# Mutating a minibinder against an Aegilops tauschii KH domain

The starting design is a 63-residue minibinder that lays two helices against a K Homology domain-containing protein from Aegilops tauschii subsp. strangulata.

Target sequence: VETVQPGTPVRSPANNDAQESHTIGVADEHIGAVVGRAGRNITEIIQQASGTRIKISDRGDFIPGTSDRKVTITGTSEAIQAAEAMIMQRVTASQER

Starting binder: SKREKLIKLTKIFMEVQKQVAREEGMSRRRARRFLIRNVVRIARNRLGIPPSEARRIIEEVEN

A model of the two together, with the target as the first chain:
């Protein structure tokens, strides 16, 4: 048996159409920064992240043991990463005030 | 296509409008108005769709 070329197992990026969901926690006090006045920030995030769907849990619906709202991002893996980065950017800016 | 992208974006924004109204403490009618304005602006600036066409497409999605 010959030595097989070392290959990373093909990870299941089946295609660009695949929809995934990723949930992050965002402290309740920073959710306003993610949404922005009249939704400007969240609309920018959705547009720039290729139209990802972003769902924010209601007030009082926190990750157990925290005051973090659940922010669920649905889209392609690349779109989710982009949206998550933009969300965290706004959270970080809000923390520095 | 740019039309399909706008339709998809509009559907997502319709889902978001309730969240925006709740978070901003505004009526759902006012939140909808702002979100439509945001979508039209994005359509013009990012998709190259004229505002009148964008509004027409948005109305189609709502009906």

All structures and outcomes here are computed, not measured.

Binder helix 1 covers a nonpolar patch around target Ile46 and forms salt bridges to target Asp58 and Arg69. Helix 2 runs from the target's Ala38 loop along Thr43 and Gln47. Every mutation is in the binder, and each variant is built on and compared with the incumbent, the best design so far.

## Gln19 to Met, Glu24 to Asp, Arg46 to Gln

Gln19 and Glu24 hydrogen-bond to the target backbone at Ile56 and Ala38 respectively, while Arg46 rests on target Gln47. Carrying these mutations, the binder is predicted to bind less well. No reliable pose emerges, though the shorter Asp may fail to reach the loop.

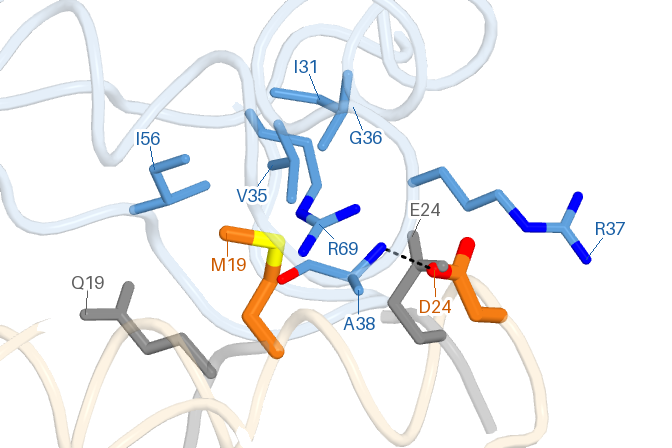
Gln19 to Met and Glu24 to Asp near target Ala38 and Ile56, with old side chains gray, new ones orange and target residues blue. Only one of the repeated predictions is pictured each time, with dashes for its possible hydrogen bonds; the description keeps to bonds found in a majority of the models.

## Glu24 to Gly, Phe34 to Asp

Both original residues contact target Ala38, and Glu24 also meets target Arg37. The pair likely disfavors complex formation strongly. The pose is uncertain, but weakening two holds on one loop could explain the loss.

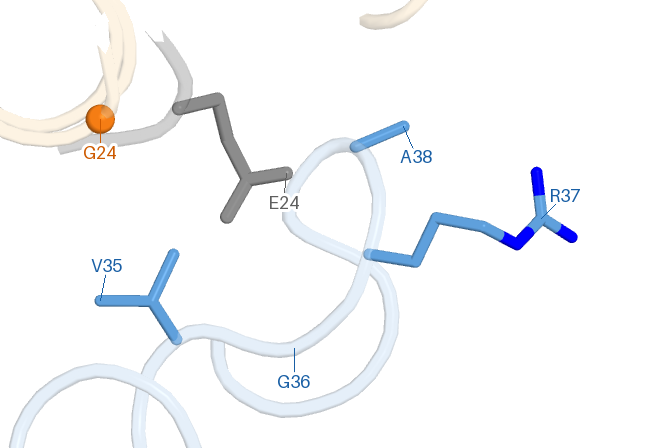
Glu24 to Gly, overlaid on the incumbent's pose, near target Arg37 and Ala38.

## Arg22 to His, Met26 to Leu

Arg22 pairs with target Asp58, and Met26, in the binder's loop, grazes target Ala38. Following these mutations, predicted binding is reduced. There is no dependable structure, but a shorter, mostly neutral His would probably forfeit the salt bridge.

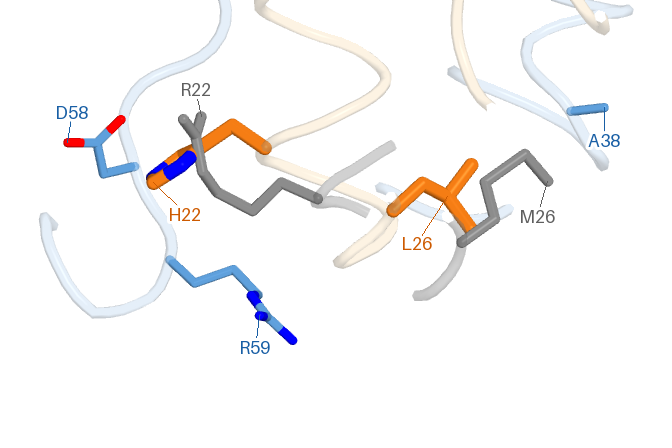
Arg22 to His and Met26 to Leu near target Ala38 and Asp58.

## Ile12 to Thr, Val16 to Glu

Ile12 covers target Ile46, Gly51 and Arg53, while Val16 brushes target Ile42, Ile46 and Ile54. Binding drops sharply, per model. The placement is unresolved, though burying a carboxylate among isoleucines is a plausible cost.

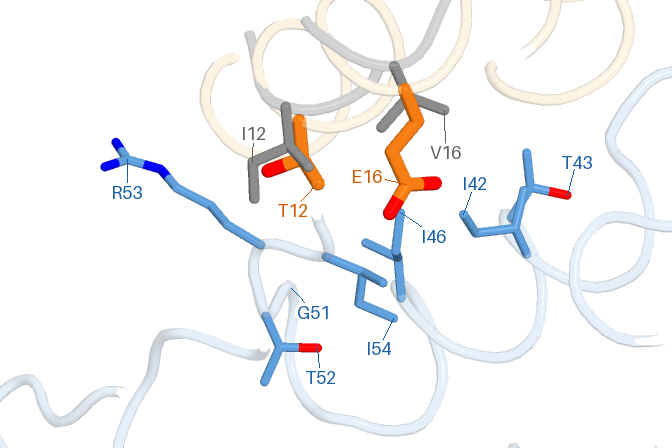
Ile12 to Thr and Val16 to Glu, overlaid on the incumbent's pose, near target Ile42, Ile46 and Ile54.

## Ile12 to Pro, Leu47 to Tyr

Ile12 sits against target Ile46 and the Gly51 loop, whereas Leu47 has no steady partner. With both mutations, predicted binding improves, and this variant becomes the incumbent.

Pro12 still meets target Ile46 and Gly51, and Tyr47 hydrogen-bonds to target Gln47, which loses its packing against binder Arg46. Proline usually strains a helix, so either its compact ring suits this spot or the new hydrogen bond outweighs the cost.

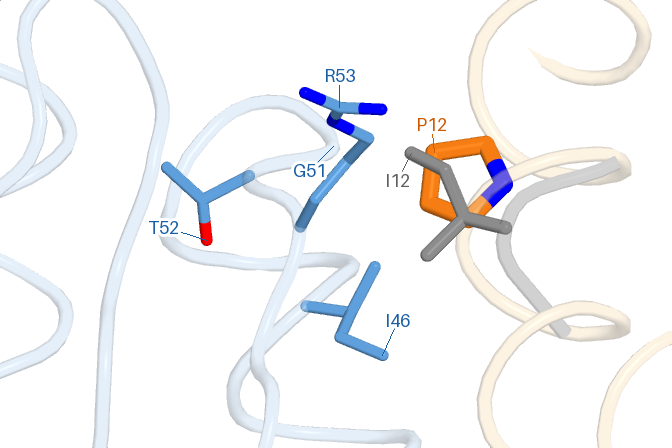
Ile12 to Pro near target Ile46 and Gly51.

## Asn38 to Thr

Asn38 hydrogen-bonds to the target's Ala38 backbone and lies against its Arg40 and Thr43. The mutation likely disfavors complex formation. Thr38 only skims target Thr43, suggesting that its short, branched side chain cannot replace the amide's reach.

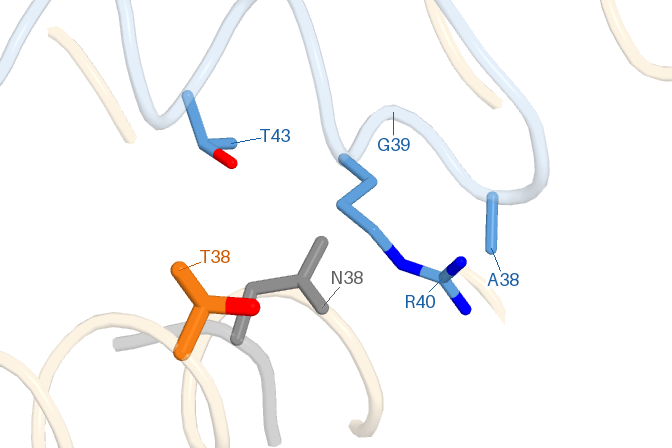
Asn38 to Thr near target Ala38, Arg40 and Thr43.

## Glu15 to Tyr, Ile42 to Gln

Glu15 lightly touches target Arg53, and binder Ile42 leans on target Thr43 and Gln47. Following these mutations, modelled binding is greatly reduced. No convincing pose results; losing nonpolar packing against the target helix is one possible cause.

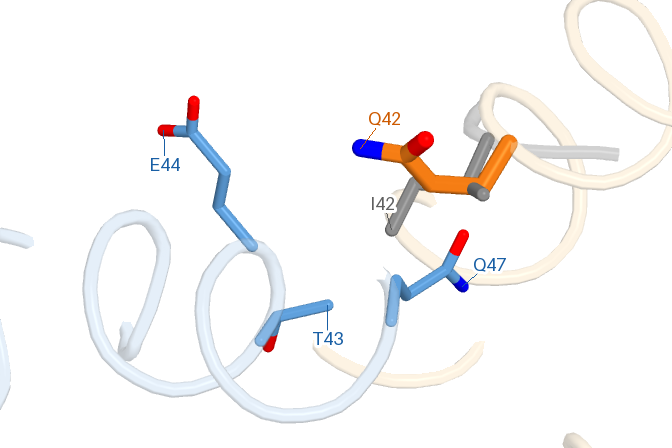
Binder Ile42 to Gln near target Thr43 and Gln47.

## Gln19 to Glu, Val20 to Thr

Here Gln19 grazes target Lys55 and Ile56, and Val20 covers target Gly39. Binding falls steeply, per model. The geometry is uncertain, but both replacements are more polar and may be harder to strip of water.

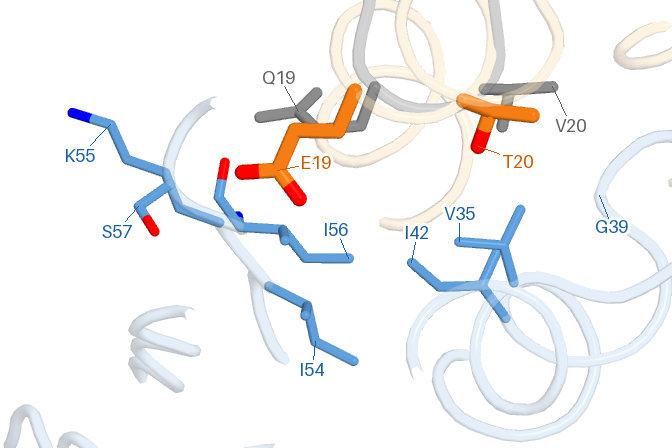
Gln19 to Glu and Val20 to Thr, overlaid on the incumbent's pose, near target Gly39, Lys55 and Ile56.

## Arg41 to Lys

Arg41 lies near target Arg40, another positive charge. Carrying Lys, the binder is essentially unchanged in predicted binding, so the incumbent stays. Lys41 has no steady contact. Any relief from repulsion may be offset elsewhere, as Asn38 leaves target Arg40 and Arg46 loses a salt bridge to target Glu44.

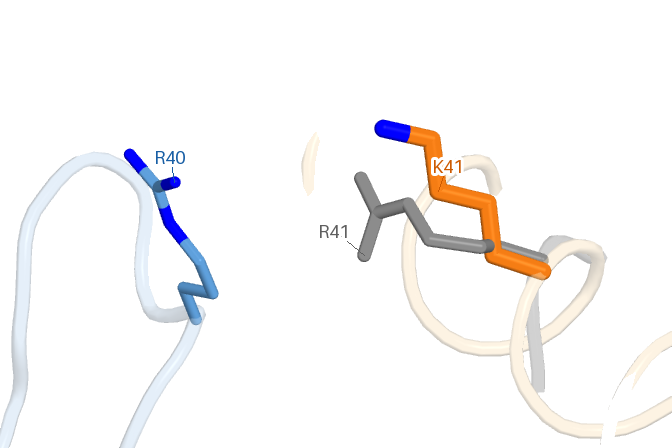
Arg41 to Lys near target Arg40.

## Glu15 to Asp, Val20 to Thr

Glu15 just reaches target Arg53, while Val20 sits on target Gly39. This pair likely disfavors complex formation strongly, and it yields no trustworthy pose. Both variants containing Thr20 fare badly, which suggests a hydroxyl is unwelcome there, although neither isolates it.

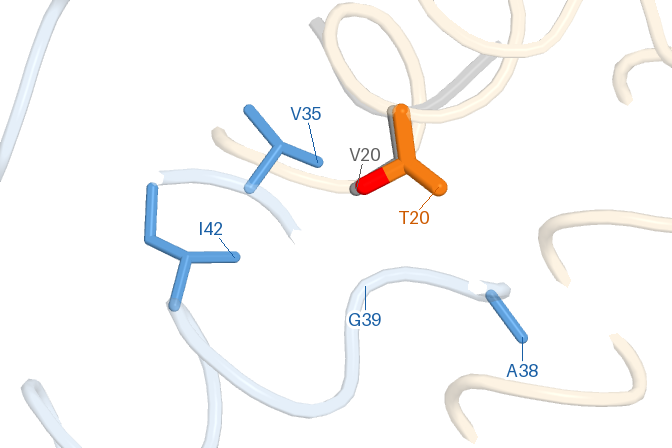
Val20 to Thr near target Val35 and Gly39.

## Phe13 to Leu

Phe13 presses against target Thr43 and Ile46. Following this mutation, predicted binding is greatly enhanced, and Leu13 is carried forward.

Leu13 keeps only the Thr43 contact. Binder Lys8 now meets target Ser50, and Val20 shifts from target Gly39 to Val35. Removing the bulky ring may let helix 1 settle more comfortably.

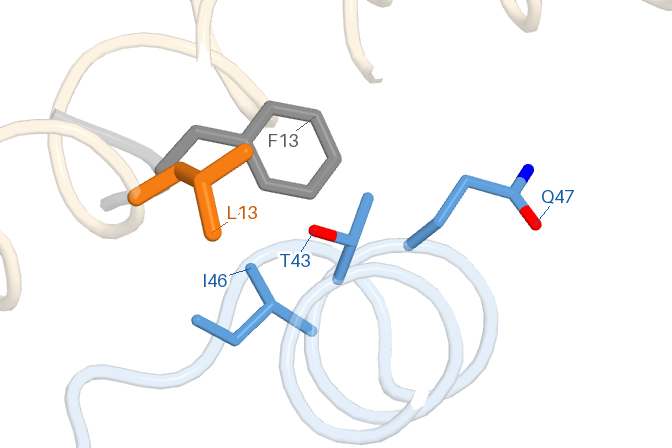
Phe13 to Leu near target Thr43 and Ile46.

## Leu13 to Ser, Phe34 to Asp, Arg46 to Gln

Leu13 touches target Thr43, Phe34 touches target Ala38, and Arg46 bonds with target Glu44 and Gln47. Binding rises, per model, and all three mutations enter the incumbent.

Ser13 makes only glancing contact, Asp34 stays against target Ala38, and Gln46 has no steady partner. Tyr47 loses its hydrogen bond, but Pro12, Val20 and Asn38 gain packing on target Thr52, Gly39 and Arg40 respectively. A closer fit against the loops may outweigh the lost polar bonds.

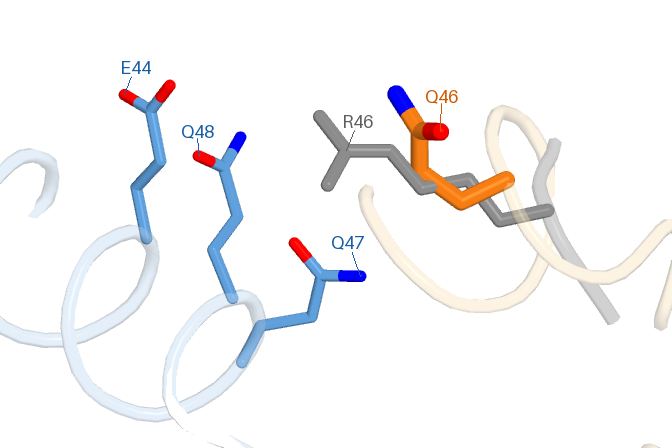
Arg46 to Gln near target Glu44 and Gln47.

## Ser13 to Leu

Ser13 skims target Thr43 and Ile46. With Leu restored, the binder is predicted to be severely impaired. Leu13 packs against both, but Lys8, Pro12 and Val20 lose their respective contacts with target Ser50, Ile46 and Gly39. This reversal isolates position 13 and suggests that a larger side chain props the helix away from its other partners.

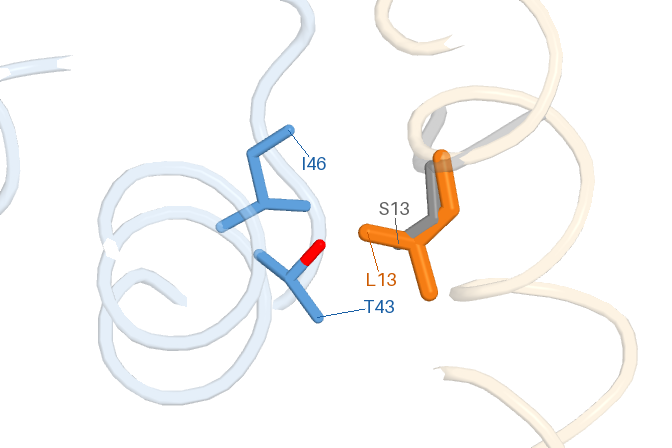
Ser13 to Leu near target Thr43 and Ile46.

## Ser13 to Leu, Gln19 to Met, Glu24 to Gly

Ser13 grazes the target helix, Gln19 rests on target Ile56, and Glu24 holds target Arg37 and Ala38. The combination likely disfavors complex formation. Leu13 meets target Thr43 and Met19 adds target Val35, but Gly24 releases the loop. Bulk at 13 and the lost backbone hydrogen bond could both contribute.

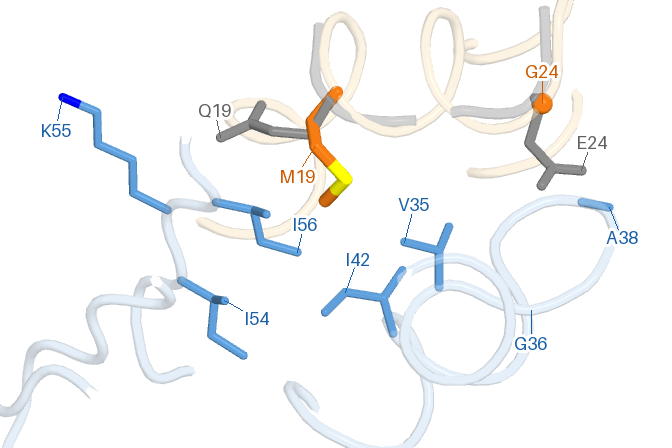
Gln19 to Met and Glu24 to Gly near target Val35, Ala38 and Ile56.

## Gln19 to Met, Arg37 to Asn

Gln19 contacts target Ile56, while binder Arg37 has no steady partner. Following these mutations, computed binding is about the same, and neither is kept. Met19 spans target Val35 and Ile56, but Pro12, Val16 and Glu24 each lose some packing, perhaps cancelling the gain.

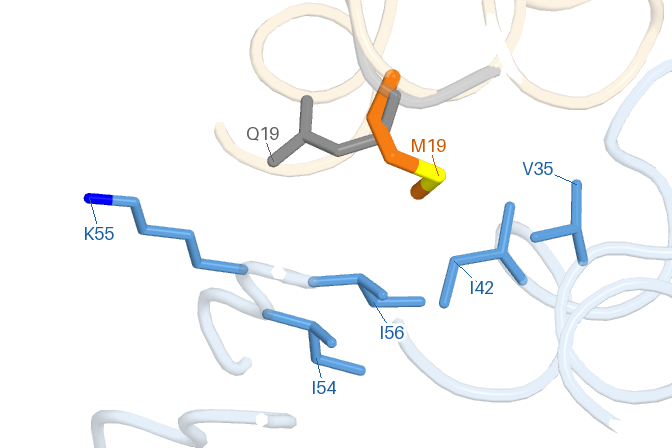
Gln19 to Met near target Val35 and Ile56.

## Lys11 to Gln, Gln46 to Lys

Neither original residue steadily contacts the target. Binding drops sharply, per model. Gln11 stays free and Lys46 brushes target Gln47, while Lys8, Pro12 and Val20 lose contacts with target loops. The mutated residues' own contacts do not explain so large a loss.

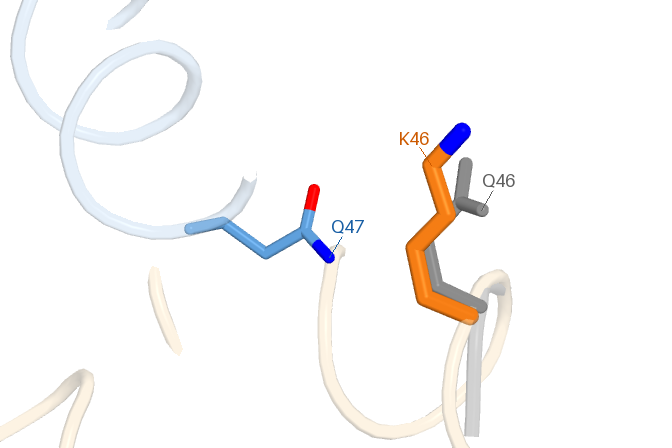
Gln46 to Lys near target Gln47.

## Ser13 to Leu, Met14 to Lys

Ser13 lightly touches target Thr43 and Ile46, and Met14 has no lasting contact. Carrying this pair, the binder is expected to bind more weakly. Neither new residue engages steadily, and binder Lys8 and Ile42 slip off target Ser50 and Thr43. That again fits poor seating with Leu13, though Lys14 may contribute.

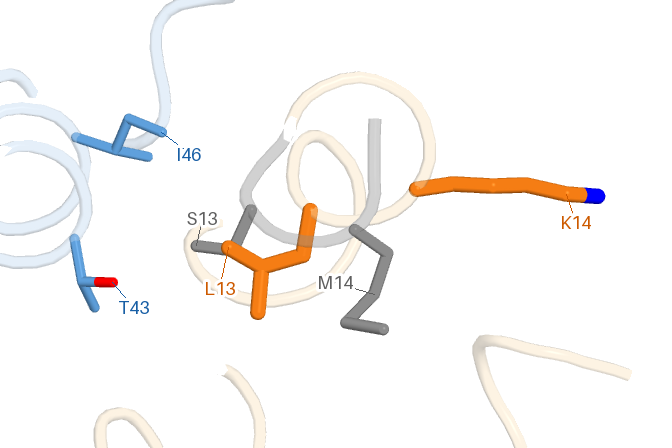
Ser13 to Leu and Met14 to Lys near target Thr43 and Ile46.

## What the predictions favor

The best design carries Ile12 to Pro, Phe13 to Ser, Phe34 to Asp, Arg46 to Gln and Leu47 to Tyr. Its interface is confidently modelled, and its predicted binding is far better than the starting design's.

Final binder: SKREKLIKLTKPSMEVQKQVAREEGMSRRRARRDLIRNVVRIARNQYGIPPSEARRIIEEVEN

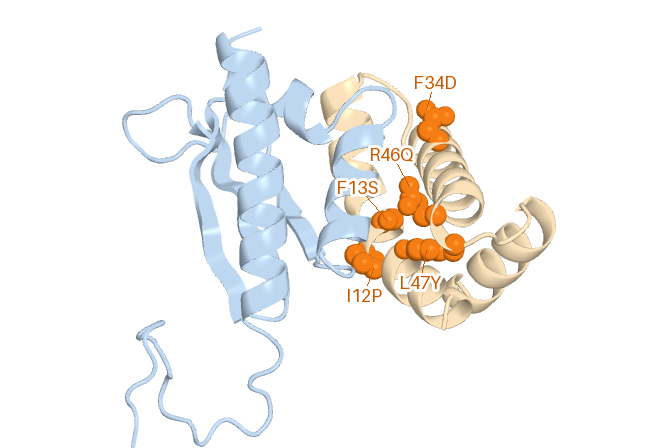
The final complex, with the target pale blue, the binder pale orange and side chains that differ from the start as orange spheres.

On helix 1, the predictions favor nonpolar residues at 9, 12, 16 and 20, covering target Ile46, Ile42 and the neighboring glycine loops. The clearest lesson is to keep position 13 small: Leu beats Phe, and in a later background Ser beats Leu despite touching the target less. Beside this patch, the best design retains Gln19 on target Ile56, with Arg22 and Glu23 paired to target Asp58 and Arg69.

The target's Ala38 loop appears to want side chains that can hydrogen-bond to its backbone, namely Asn38 and, on less direct evidence, Glu24. Binder Ile42 supplies nonpolar packing against the target helix.

The predictions argue against bulk at 13 and Thr at 38. Polar replacements at 16, 20 or 42 and shorter residues at 22 or 24 also look risky, although those appear only alongside other mutations.